Designing a minibinder against an EthD domain-containing protein

This site asks a helical binder to cover hydrophobic side chains while also satisfying the charges and exposed backbone among them. It consists of a helix and neighboring loops on an EthD domain-containing protein from a Gammaproteobacteria bacterium. All structures and outcomes here are computed predictions, and none comes from an assay.

Target sequence, possibly one domain of the protein: MAKYLFLAFTNPRSAAQEDEFNQWYTQNHVVDVLNVPGFVSARRFRLAPAQFPLADQAHTLRYLALYEMETDDPAATLREVVARVGTADMQYINAFDMDTLQASLFEEIMPLVQAREVQRPPRT

Starting binder, 85 residues: SKEEKKEQGILILRILHKILKSLVKNNGPVTEEDIEVFEKALARAKKIMKKAGEEDEVTDIVKPINQLLAELKIRAKRREAKKNQ

In the starting model, binder helix 1 lies along the target's loops from Val85 to Leu101, while helix 2 meets the target helix bearing Arg79, Val82 and Ala83. Each variant is made from the best design so far and compared with it. Substitutions always refer to the binder.

Variant 1. L11N and K18H in helix 1, with V37I in helix 2, greatly reduce predicted binding. Beforehand, Leu11 rests on target Tyr92, Lys18 hydrogen-bonds to the backbone of target Asp99 and Leu101, and Val37 covers target Arg79, Val82 and Ala83. The variant has no reliable placement on the target, and the loss cannot be assigned to one substitution.

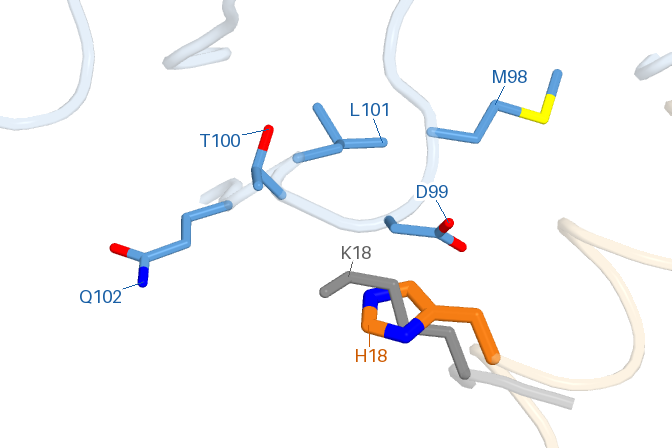
K18H beside target Met98 to Gln102, with the old side chain gray, the new one orange and target residues blue. Here and below, any dashes link polar atoms that lie close in one sampled model; only those that persist from model to model count as bonds in the text.

Variant 2. With K18A alone, predicted binding is sharply reduced, and no trustworthy complex emerges. Alanine has neither the side-chain donor for lysine's backbone hydrogen bonds nor the length to match its packing on target Leu101, which probably costs helix 1 an anchor.

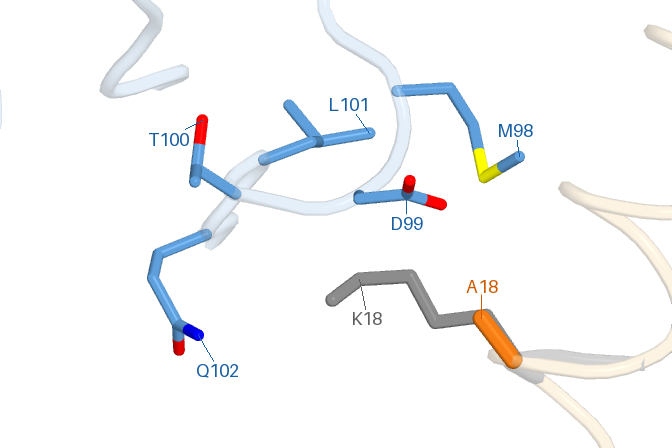
K18A, laid onto the earlier design's pose, near target Asp99, Thr100 and Leu101.

Variant 3. V37I by itself reduces predicted binding by a wide margin. It adds just one carbon against the target helix, yet the binder's position becomes uncertain. There are no new contacts to explain the loss, though the starting interface may be easily unsettled.

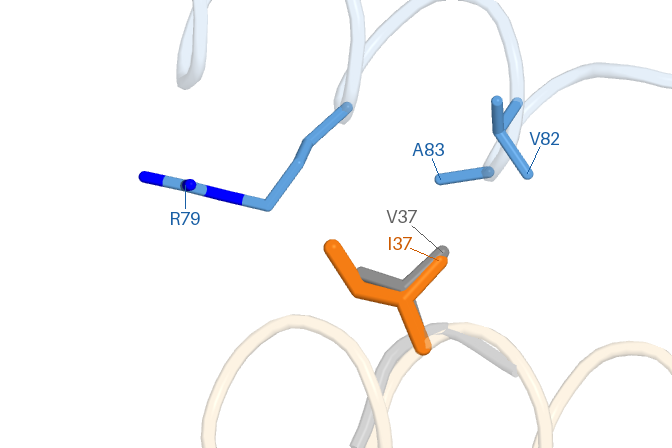
V37I facing target Arg79, Val82 and Ala83.

Variant 4. H17R and K18H in helix 1, with T31I in the following loop, improve predicted binding. His17 has no steady target contact, whereas Arg17 forms a salt bridge with target Asp99. His18 keeps lysine's backbone hydrogen bonds and packs on target Asp99 as well as Leu101. Residue 31 only grazes target Arg79 in either form. Elsewhere, binder Gln8 gains target Gly86, and Leu11 gains target Ile93 and Asn94. A firmer hold around Asp99 is a plausible cause, though no substitution is isolated. All three are carried forward.

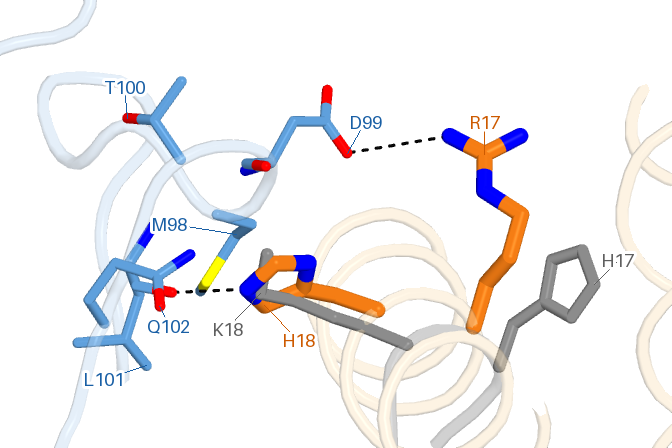
K18H and H17R alongside target Met98 to Gln102.

Variant 5. Combining I15L in helix 1 with D34A and R44K in helix 2 leaves predicted binding much reduced. Previously, Ile15 touches target Met98, Asp34 pairs with target Arg79, and Arg44 hydrogen-bonds to the backbone of target Ala83 and Val85. Alanine cannot form a salt bridge, and lysine lacks arginine's spread of donors. Either could matter, but the modelled complex is too uncertain to say.

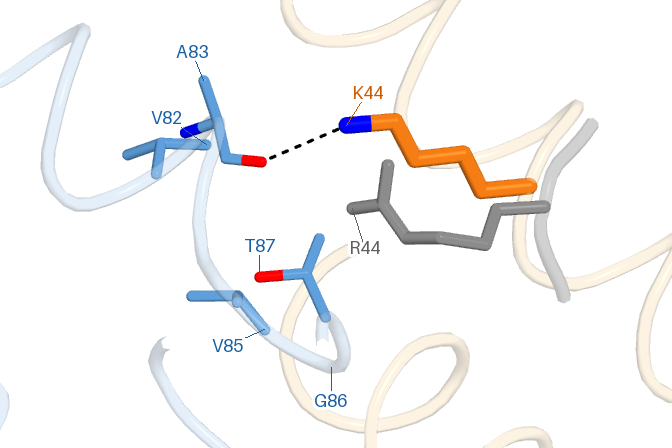
R44K near target Ala83, Val85, Gly86 and Thr87.

Variant 6. After I15M, predicted binding is improved. Ile15 reaches only target Met98, while methionine also reaches target Val85 and Tyr92, and binder His18 picks up target Thr100. The longer, unbranched side chain appears to fit this hydrophobic patch more fully. Met15 joins the best design so far.

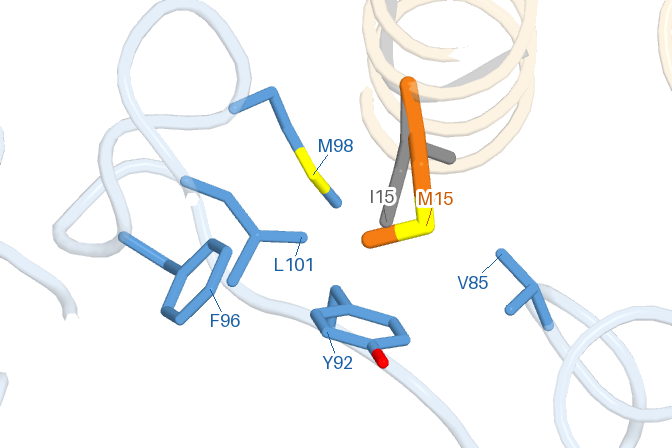
I15M among target Val85, Tyr92, Phe96, Met98 and Leu101.

Variant 7. L11N, together with I65V and I74K in helix 3, leaves predicted binding essentially unchanged. Leu11 packs on target Tyr92, Ile93, Asn94 and Met98. Asparagine keeps Tyr92 and Met98 and adds a hydrogen bond to the Tyr92 backbone, perhaps offsetting the lost packing. Neither helix 3 position steadily touches the target, and none of the three substitutions is kept.

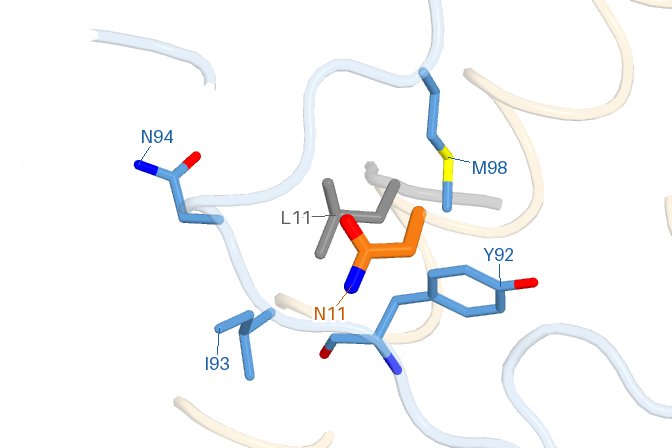
L11N next to target Tyr92, Ile93, Asn94 and Met98.

Variant 8. For L11N alone, predicted binding is again about the same. Asn11 makes the same trade, and its neighbors adjust: binder Glu7 bonds to the backbone of target Asn94 and Met15 reaches target Leu101, while Gln8, Ile12 and Arg44 each give up a contact. Gains and losses seem to balance, and Leu11 stays.

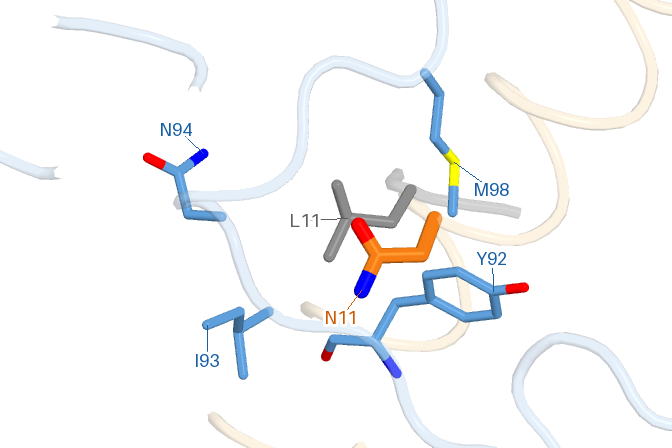
L11N with target Tyr92 to Asn94 and Met98.

Variant 9. R14K in helix 1, with E33D and V37F in helix 2, substantially reduces predicted binding. Beforehand, Arg14 lies on target Met98 and pairs with target Asp99, while Glu33 and Val37 both meet target Arg79. No dependable binding arrangement remains. Phenylalanine may crowd the target helix, or the two shorter charged side chains may fall short of their partners.

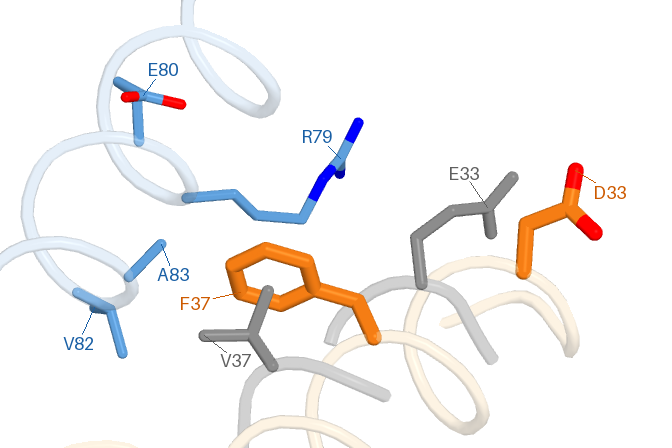
V37F and E33D opposite target Arg79, Glu80, Val82 and Ala83.

Variant 10. Under R17F, I19M and R44H, predicted binding is heavily reduced. Phe17 loses the salt bridge to target Asp99. His44 merely brushes target Gly86 and Thr87, without arginine's backbone hydrogen bonds. Met19, in helix 1, packs on target Val82 where isoleucine hardly reaches, but that gain is probably outweighed by losing polar anchors on both helices.

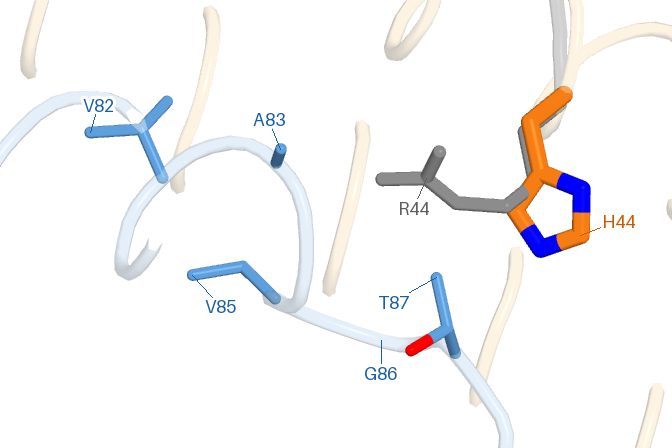
R44H beside target Ala83, Val85, Gly86 and Thr87.

Variant 11. V37I, now on the best design so far, leaves predicted binding about level and is not kept. Like valine, isoleucine covers target Arg79, Val82 and Ala83. Binder Ile31 and Asp34 gain packing on Arg79, while Ile12 loses target Val85. The contrast with variant 3 suggests that the intervening substitutions make the interface more tolerant.

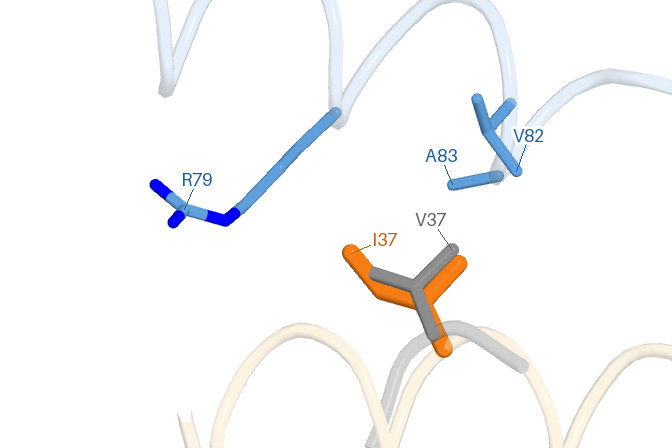
V37I against target Arg79, Val82 and Ala83.

Variant 12. I12L in helix 1, I31K in the loop and F38Y in helix 2 together reduce predicted binding. Leu12 keeps target Val85 but loses Gly86, which binder Gln8 also loses. Lys31 still only skims target Arg79, and Tyr38 stays on target Val82. Looser packing at Gly86 may be responsible, as may a positive charge near Arg79 or a hydroxyl by a hydrophobic contact.

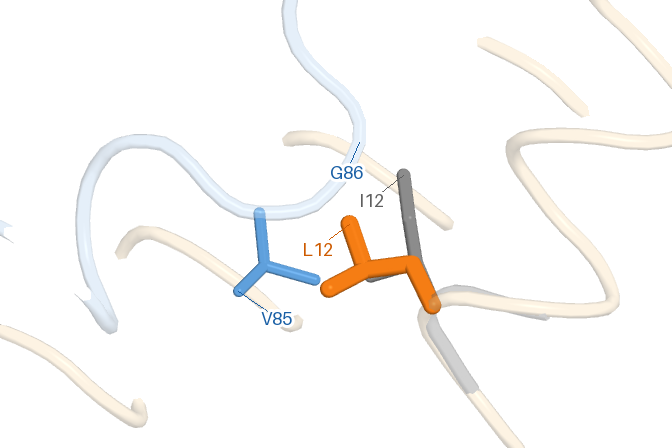
I12L at target Val85 and Gly86.

Variant 13. With L11H, E33Q and V37E, predicted binding is greatly reduced. His11 bonds to the backbone of target Tyr92 but gives up target Asn94 and Met98. Gln33 still meets target Arg79, now without a negative charge. Glu37 keeps Arg79 but loses target Val82 and Ala83. A carboxylate seems ill suited to that nonpolar surface, although its effect is not isolated.

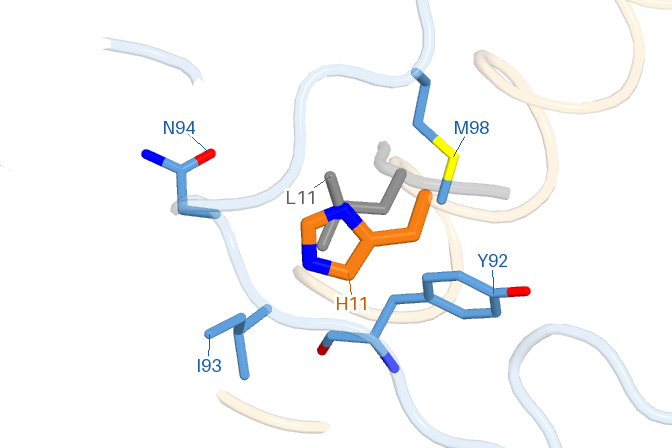
L11H near target Tyr92, Ile93, Asn94 and Met98.

Variant 14. D34E alone produces a large reduction in predicted binding. Asp34 forms a salt bridge with target Arg79, whereas glutamate only packs against it. The charge is the same, so the extra methylene probably moves the carboxylate out of pairing position.

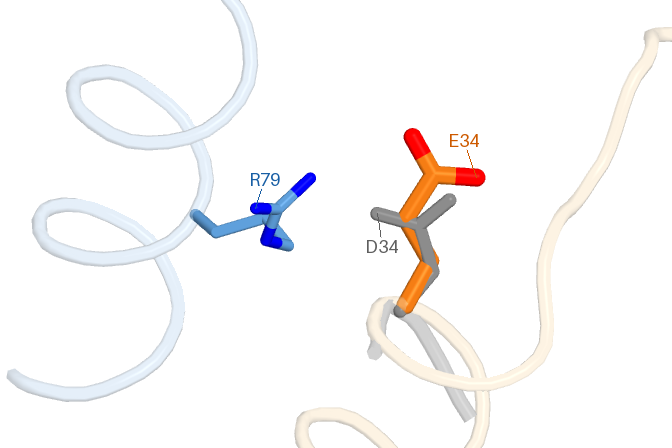
D34E and target Arg79.

Variant 15. E4K in helix 1, A41V in helix 2 and R78A in helix 3 give improved predicted binding. Ala41 has no steady target contact, but valine reaches target Val82, which binder Val37 and Phe38 also cover. Positions 4 and 78 make no lasting target contact before or after. The added packing is the most visible explanation, though the other two may act indirectly. All three are carried forward.

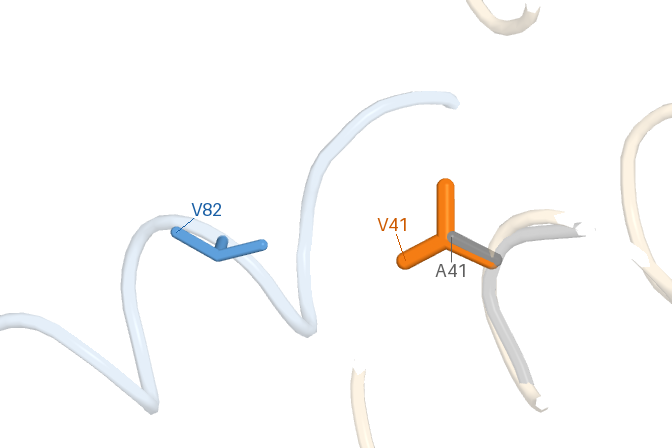
A41V facing target Val82.

Variant 16. L11W leaves predicted binding markedly reduced. Tryptophan keeps target Tyr92 and Met98 and reaches Phe96, but gives up leucine's contacts with Ile93 and Asn94. Binder Gln8 loses target Gly86 and its hydrogen bond to the Tyr92 backbone, and Ile12 loses target Val85. The bulky ring appears to displace this end of helix 1.

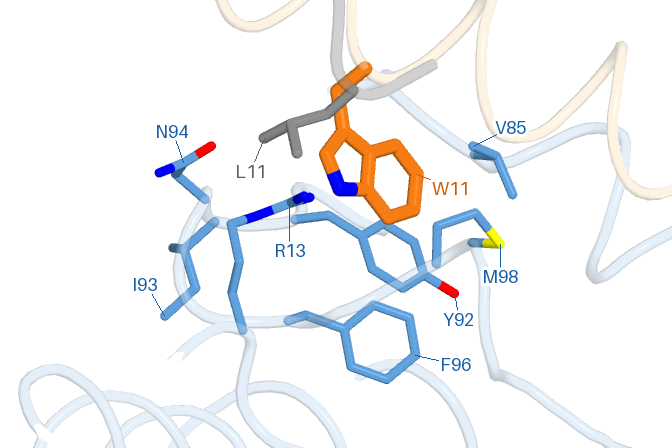
L11W among target Tyr92, Ile93, Asn94, Phe96 and Met98.

Variant 17. When L11N accompanies L69I and E80Q in helix 3, predicted binding is reduced. This time Asn11 touches only target Met98, without the compensating hydrogen bond seen in variants 7 and 8. Binder Gln8 also loses its bond to target Tyr92, and Arg14 its salt bridge to target Asp99. Neither helix 3 position steadily contacts the target, so the contacts do not reveal why asparagine sits differently here.

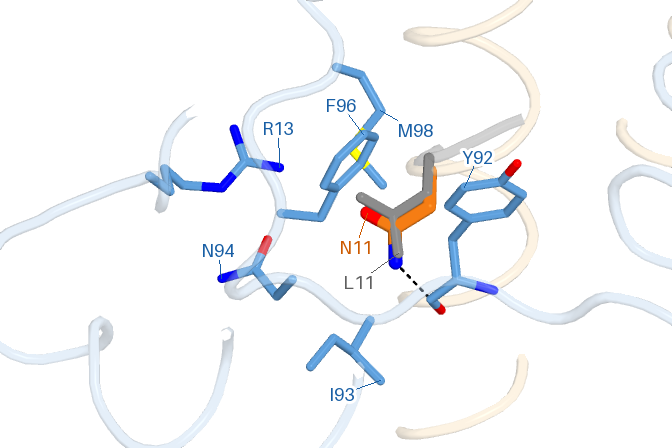
L11N beside target Tyr92, Asn94, Phe96 and Met98.

Variant 18. V41K strongly reduces predicted binding. Lysine gives up valine's packing on target Val82 and hydrogen-bonds to the backbone of target Ala83 and Val85, while binder Arg44 loses its bonds to those same residues. The new donor seems to compete with an existing one, sacrificing a hydrophobic contact for no net polar gain.

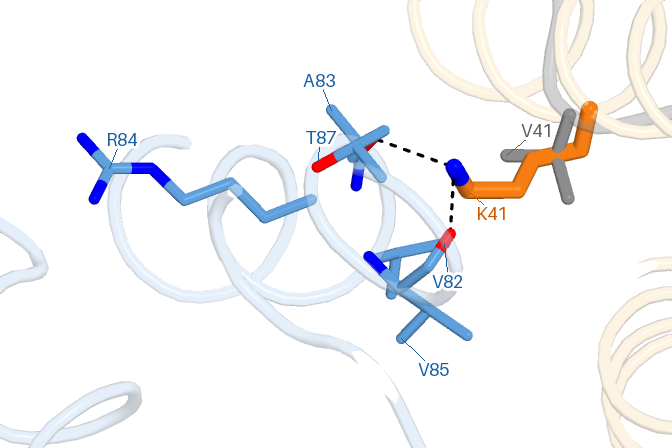
V41K near target Val82, Ala83, Arg84 and Val85.

The best design overall is variant 15, carrying E4K, I15M, H17R, K18H, T31I, A41V and R78A. Its predicted binding is greatly improved over the start, and its interface is modelled with confidence.

Final sequence: SKEKKKEQGILILRMLRHILKSLVKNNGPVIEEDIEVFEKVLARAKKIMKKAGEEDEVTDIVKPINQLLAELKIRAKAREAKKNQ

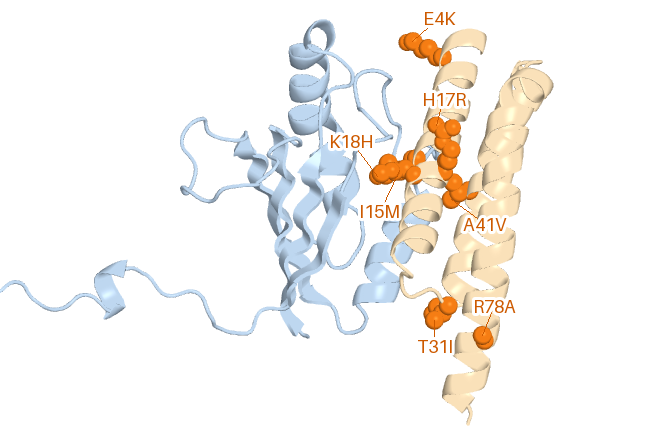
The final complex, with the target pale blue, the binder pale orange and side chains that differ from the start as orange spheres.

On helix 1, the predictions favor flexible, moderately sized hydrophobic side chains: Met15 across target Val85, Tyr92 and Met98, and Leu11 on the Tyr92 loop, supported by Ile12 at target Val85 and Gly86. Asparagine at 11 is tolerated in some settings but brings no gain. Around these, the favored design has Gln8 bonded to the target Tyr92 backbone, Arg14 and Arg17 paired with target Asp99, and His18 bonded to the backbone of target Asp99 and Leu101.

On helix 2, they favor nonpolar cover for target Val82 from Val37, Phe38 and Val41, flanked by the short Asp34 at target Arg79 and by Arg44 on the backbone of target Ala83 and Val85. The clearest things to avoid, each tested alone, are tryptophan at 11, alanine at 18, glutamate at 34 and lysine at 41. Bulk or charge at 37 and replacement of Arg44 also look unfavorable, though that evidence comes only from combined substitutions.